Side-chain replacements in a minibinder against the thioesterase PaaI-like protein

The target was the acyl-coenzyme A thioesterase PaaI-like protein from an unclassified Paraburkholderia.

Target sequence: MTIDPEHPLMEAIRQHPLHIALGRQSVRAAGGEAWIEARVGELTVNAYGRTHSTFLTTFMDMAAFAASLSLLPASRKASTFDAHYSMMNGSKQGDDVHFYATVIKNSNTLKFVNVTATYTDTLLAQALIVQAVL

Starting binder: MDDEIEAEIAAAPELTEAQKRTVRAFMAHLDRLLPLADDDDTPEEVERVRRAMYNLIVGPMKEANR

This is the structural model for those sequences.
């Protein structure tokens, strides 16, 4: 019977001061899915007011990590083995970006995770992230 | 060998050529890495994963083009 225990690393994710400084508002994960909300801020825009791609890749990677952790026992963890990103549109300071991750293949050694980043109905980026189980 | 997903990409009138190249890149990446999984890889499971990836990529693209 599951009564909603989170992987212990989820609290470390929530409290990470760098992610908070980069605008992460929330993170949730369950059943091979994860949701992150993050706001584009001064630290994550370039001189032209467009979002740095590292804002997108940081939170897409974190969403995939959280999704993978939701399928692992407390004694196991994951690390990114490979990632493929496509950047499609930019966003601006103040935008609340939604990251959605879902594990599409869950093996004993690798988890394959699809991630999207969206603002309203606009697709900003997409990724296939493969995580090794450690 | 016939690849039903590639046929769908080629014939997808609602995707731009740049979007088709993006979808192909994702599918190629998946195809190269998926054999590294250590699970039972029946042809049905491989195709389920490939189809899931394809739908998750293409769905948002089609909505964005609308």

All structures and effects of sequence changes were inferred from computer predictions, and none was measured.

1. In the model, A37G appeared to leave the binder far worse at binding. Its loop residue Ala37 had grazed the target's Lys105, Ser107, Leu110 and Phe112, and with glycine no reliable complex was found. Removing the methyl group may have loosened the loop. The starting sequence remained the working design.

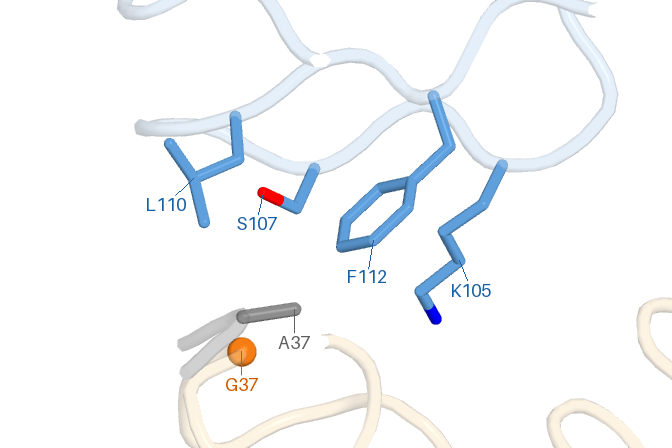
A37G overlaid on the earlier pose near Lys105, Ser107, Leu110 and Phe112, with the old side chain gray, the new one orange and target residues blue. These views use one predicted model apiece and draw its polar contacts as dashes; some don't hold up in repeat predictions, and the text doesn't count them.

2. Where D38E+L56R was made, predicted affinity fell steeply, and the binder's placement became uncertain. Asp38, in the loop, had hydrogen-bonded to the target's Thr109, while Leu56 in helix 3 had rested against the target's Thr102 and Asn114. Either lengthening the acid or putting a charge into that packing could have been responsible.

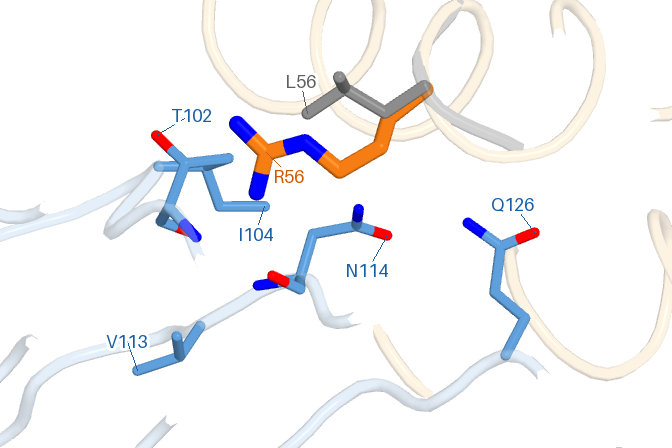
L56R overlaid on the earlier pose near target Thr102, Asn114 and Gln126.

3. For A25L+M61T, the prediction was much weaker binding than in the working design. Ala25 in helix 2 had only brushed the target's His84, as Met61 in helix 3 had the target's Met88 and Leu123. Such light contacts did not explain why the variant lacked a dependable pose.

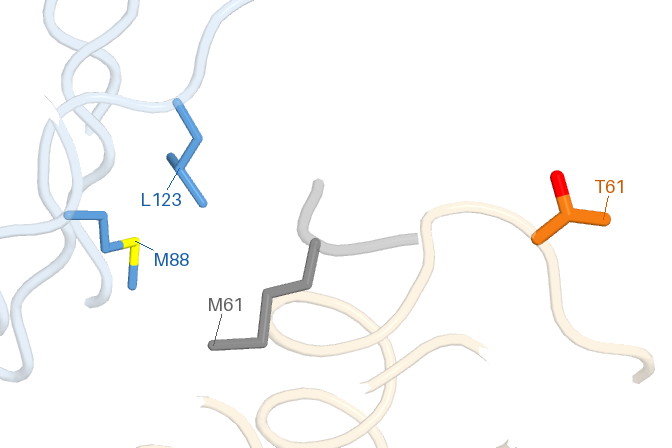
M61T overlaid on the earlier pose near target Met88 and Leu123.

4. Once L34W+L36M was made in helix 2, the modelled interaction was severely undermined. Methionine kept Leu36's contact with the target's Phe81. Leu34 had lain against the target's Lys105 and Phe112, but tryptophan retained only Lys105. The bulky ring may have fitted poorly, although neither replacement was tested alone.

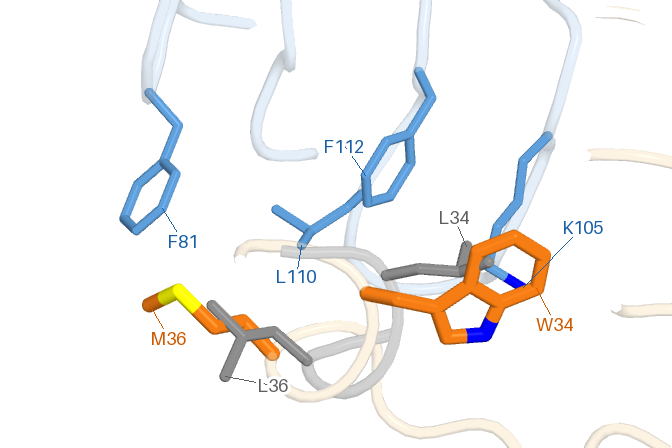
L34W+L36M near target Phe81, Lys105, Leu110 and Phe112.

5. A64S appeared to make the modelled binder much poorer at engaging the target. Ala64, late in helix 3, had no consistent target contact, and the serine variant could not be placed with confidence. The contacts offered no explanation.

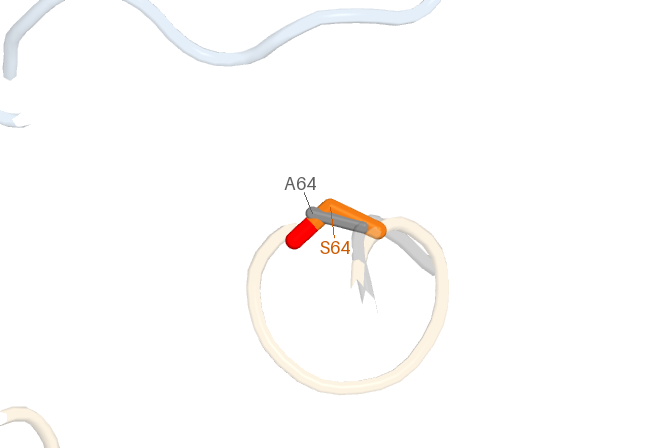
A64S overlaid on the earlier pose, with no target residue close enough to be drawn.

6. With L36W+A52M, predicted affinity was roughly preserved. Tryptophan lay against the target's Phe81 as leucine had, and methionine in helix 3 turned a glancing contact with the target's Ile104 into packing. In the binder's loop, Ala37 gained a backbone hydrogen bond to the target's Thr109, while Asp38 stopped packing there. Both sites seemed to have room for larger hydrophobic groups, but the pair was not kept.

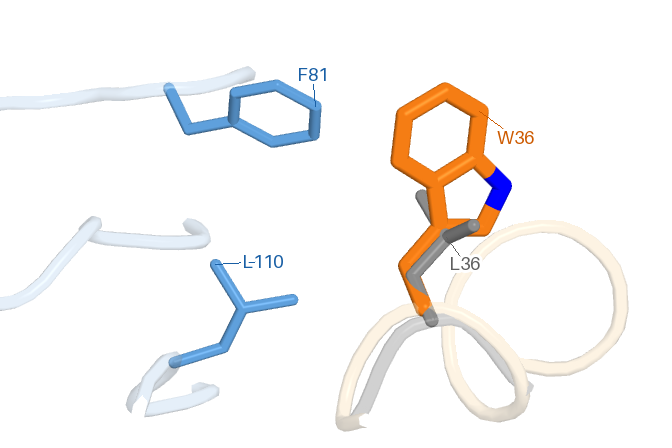
L36W near target Phe81 and Leu110.

7. For Q19E+H29R, both in helix 2, computed binding was greatly weakened, and no credible pose emerged. Gln19 had made no lasting target contact, whereas His29 had hydrogen-bonded to the target's Asp82 and leaned on its His84. That made His29 the likelier sensitive site, though this pair could not establish it.

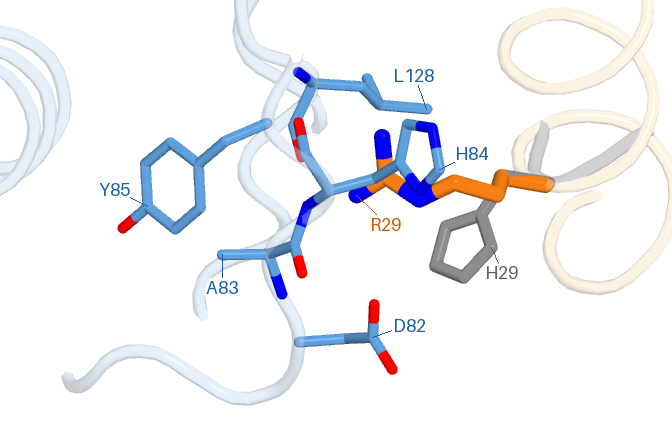
H29R overlaid on the earlier pose near target Asp82, His84 and Tyr85.

8. After F26Y+D38Q, the predicted interaction deteriorated sharply, leaving the binder's position unresolved. Phe26 in helix 2 had covered the target's His84, Ser86, Gln126, Ala127 and Leu128, and Asp38 had bonded to the target's Thr109. Adding a hydroxyl to the ring and neutralizing the loop's acid were both plausible costs.

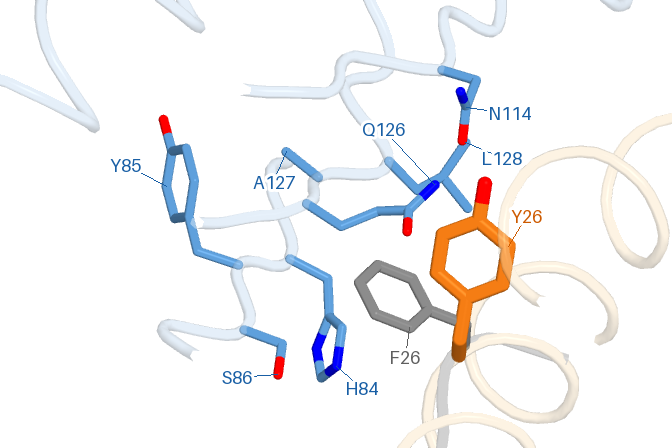
F26Y overlaid on the earlier pose near target His84, Ser86, Gln126 and Leu128.

9. In the model, L30I+L36I appeared to leave the binder far less able to bind, with no trustworthy pose. From helix 2, Leu30 had met the target's Phe112 and Leu128, and Leu36 its Phe81. Isoleucine is similarly hydrophobic but branches nearer the backbone, so shape may have mattered at one or both sites.

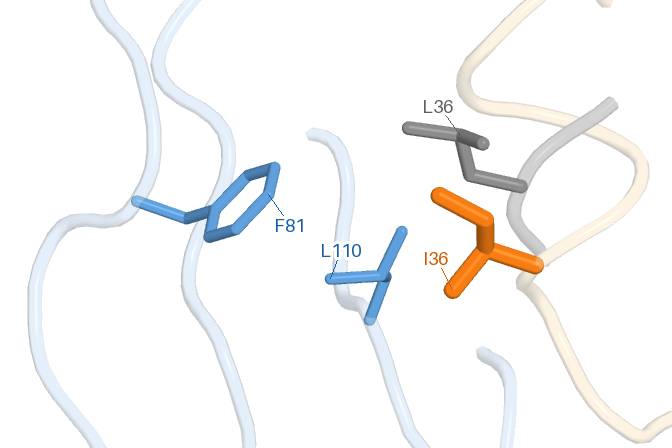
L36I near target Phe81 and Leu110.

10. Where P60S was made, expected affinity dropped a long way, and the modelled complex became unreliable. Pro60 in helix 3 had sat against the target's Leu123. Serine offered less nonpolar surface and lacked proline's backbone constraint, either of which might have counted.

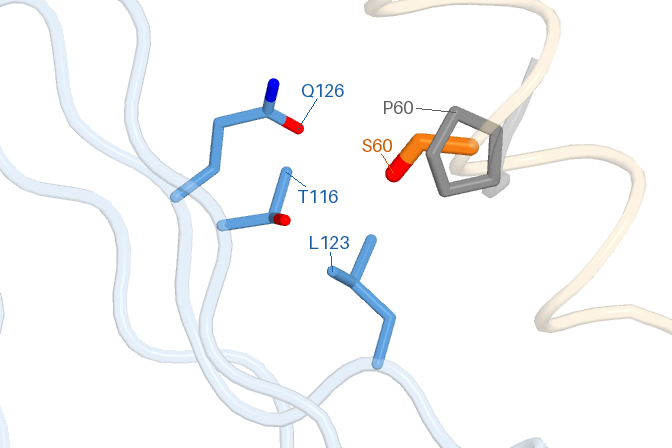
P60S overlaid on the earlier pose near target Thr116, Leu123 and Gln126.

11. For H29R alone, binding was predicted to be much weaker than in the working design, again without a dependable pose. This replacement was thus enough to reproduce the loss in variant 7. Although arginine could in principle pair with the target's Asp82, the compact histidine probably better combined that hydrogen bond with packing on the target's His84.

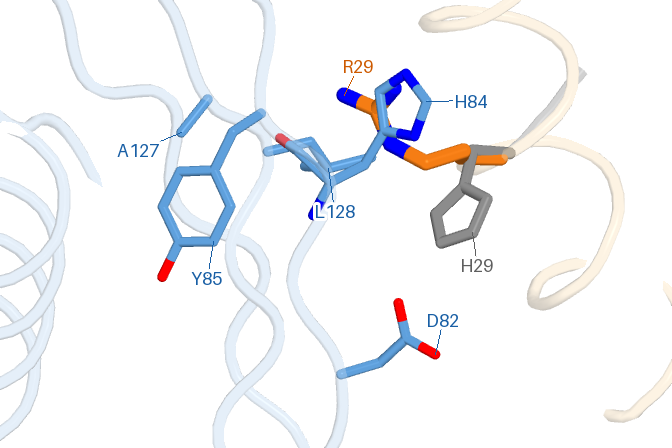
H29R overlaid on the earlier pose near target Asp82, His84 and Leu128.

12. Once F26Q was made, the computed interaction was badly undermined, and no convincing arrangement remained. A flexible, polar glutamine presumably could not replace the broad aromatic face that Phe26 had laid across the target strands bearing His84 and Leu128.

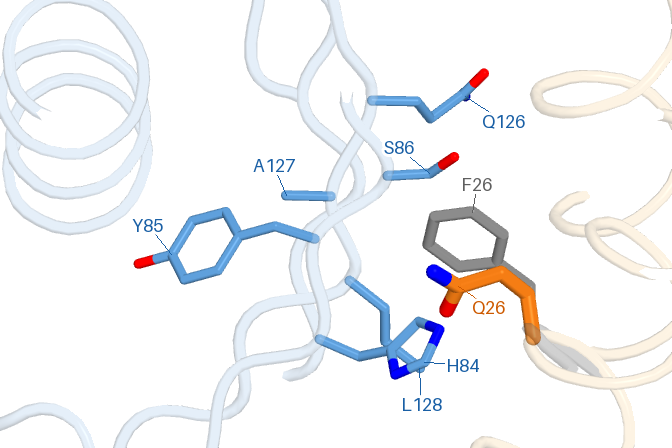
F26Q overlaid on the earlier pose near target His84, Ser86, Gln126 and Leu128.

13. A25V+D41V appeared to leave the modelled binder better at binding. Valine at position 25 packed against the target's His84, which alanine had only skimmed. In the loop, Asp41 gave up its salt bridge to the target's Lys105, and valine made no regular contact in its place. The added packing may have outweighed that loss, but the two effects were not separated. This variant became the working design.

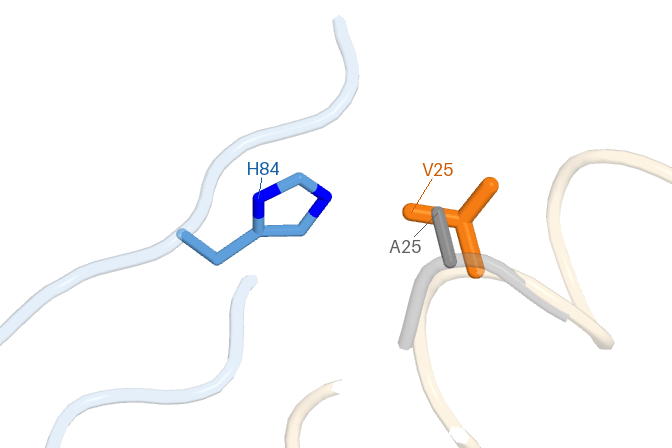
A25V beside target His84.

14. With F26Y+R48Q, predicted affinity slipped. Tyrosine kept phenylalanine's packing and added hydrogen bonds to the target's Ser86 and to its backbone at His84, Ser86 and Gln126. Glutamine in helix 3 lost the hydrogen bond from Arg48 to the backbone of the target's Ile104. That loss, or the cost of stripping water from tyrosine's hydroxyl, may have outweighed the new bonds. The pair was dropped.

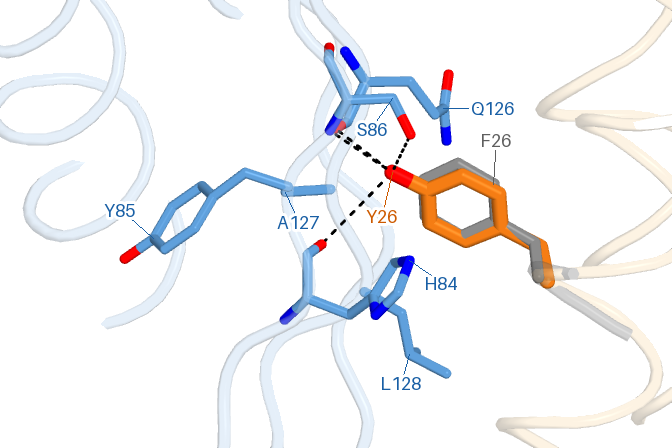
F26Y near target His84, Ser86, Gln126 and Leu128.

15. For A64S, now alongside Val25 and Val41, computed binding improved over the working design. Alanine here had just reached the target's Asp121 and Leu123. Serine made a backbone-to-backbone hydrogen bond with Asp121, bonded to the backbone of Leu123, and packed against Thr122 and Leu123. The binder's Pro60, Met61 and Glu63 also settled against the target's Thr116, Met88 and Asp121, respectively. The contrast with variant 5 suggested that serine helped only when the helix end already lay within reach. It was carried forward.

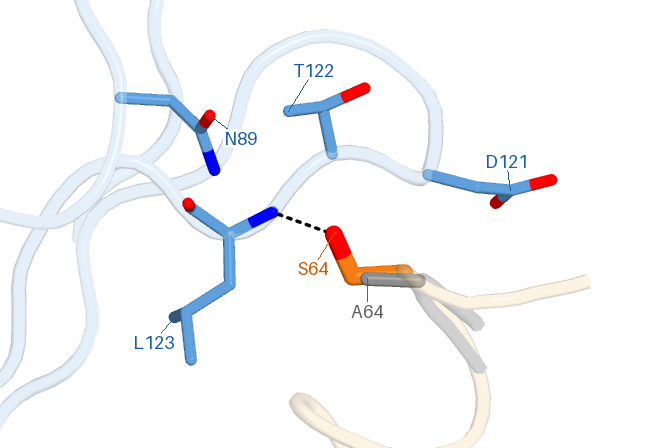
A64S near target Asp121, Thr122 and Leu123.

16. Once T22N+A52L was made, the predicted interaction stayed about as strong as in the working design. Asparagine in helix 2 hydrogen-bonded to the target's Ser86, which threonine had scarcely reached, and leucine packed on the target's Ile104 as alanine by now did. The binder's Ile57 gained a backbone hydrogen bond to the target's Gln126, but the new contacts of Pro60, Met61 and Glu63 disappeared. Gains and losses may have cancelled, and the pair was not adopted.

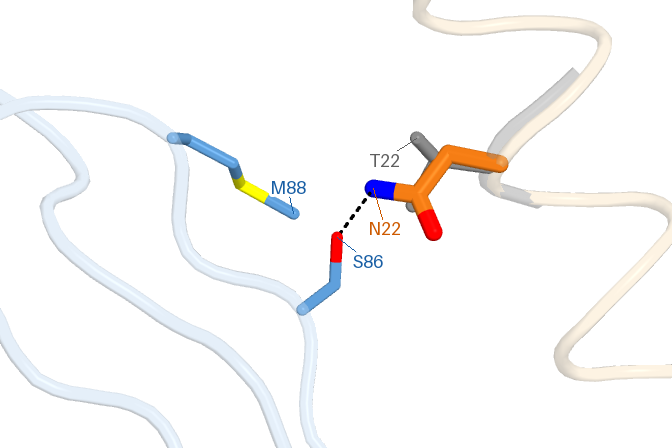
T22N near target Ser86 and Met88.

The best design was variant 15, carrying A25V+D41V+A64S. It had a confidently modelled interface and was predicted to bind better than the start.

Final binder: MDDEIEAEIAAAPELTEAQKRTVRVFMAHLDRLLPLADDDVTPEEVERVRRAMYNLIVGPMKESNR

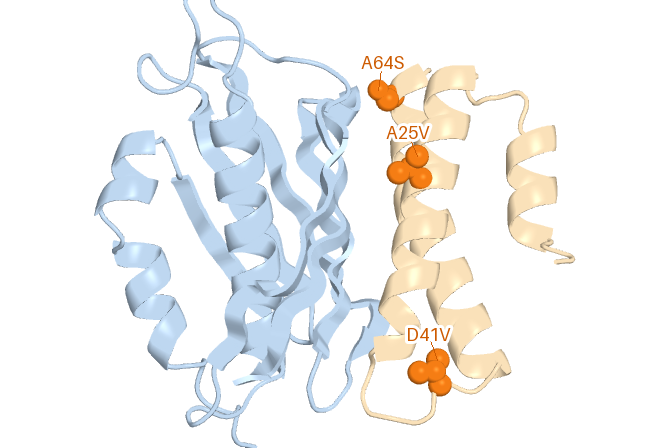
The final complex, with the target pale blue, the binder pale orange and the side chains that differ from the start as orange spheres.

The predictions favored a binder that covered the target's strands with well-fitted, mostly hydrophobic side chains. Helix 2 was best served by phenylalanine at 26, spanning the target's His84 and Leu128, and histidine at 29, bonded to the target's Asp82. The best design also had valine at 25 against the target's His84 and leucines at 30, 33 and 34 around its Phe112. In helix 3, Val49, Met53 and Leu56 covered the target's Ile104 and Asn114, while proline at 60 suited its Leu123.

Polar contacts lined the edges. The binder's Asp38 met the target's Thr109, Asp39 and Glu45 paired with its Lys105, and Arg48 reached the backbone of its Ile104. The salt bridge from Asp41 appeared dispensable, and serine at 64 was favored only with Val25 and Val41 present. Positions 36 and 52 accepted larger hydrophobic groups in some combinations, without a predicted gain. The clearest things to avoid were glutamine at 26, arginine at 29, glycine at 37 and serine at 60, each of which alone sharply weakened predicted binding.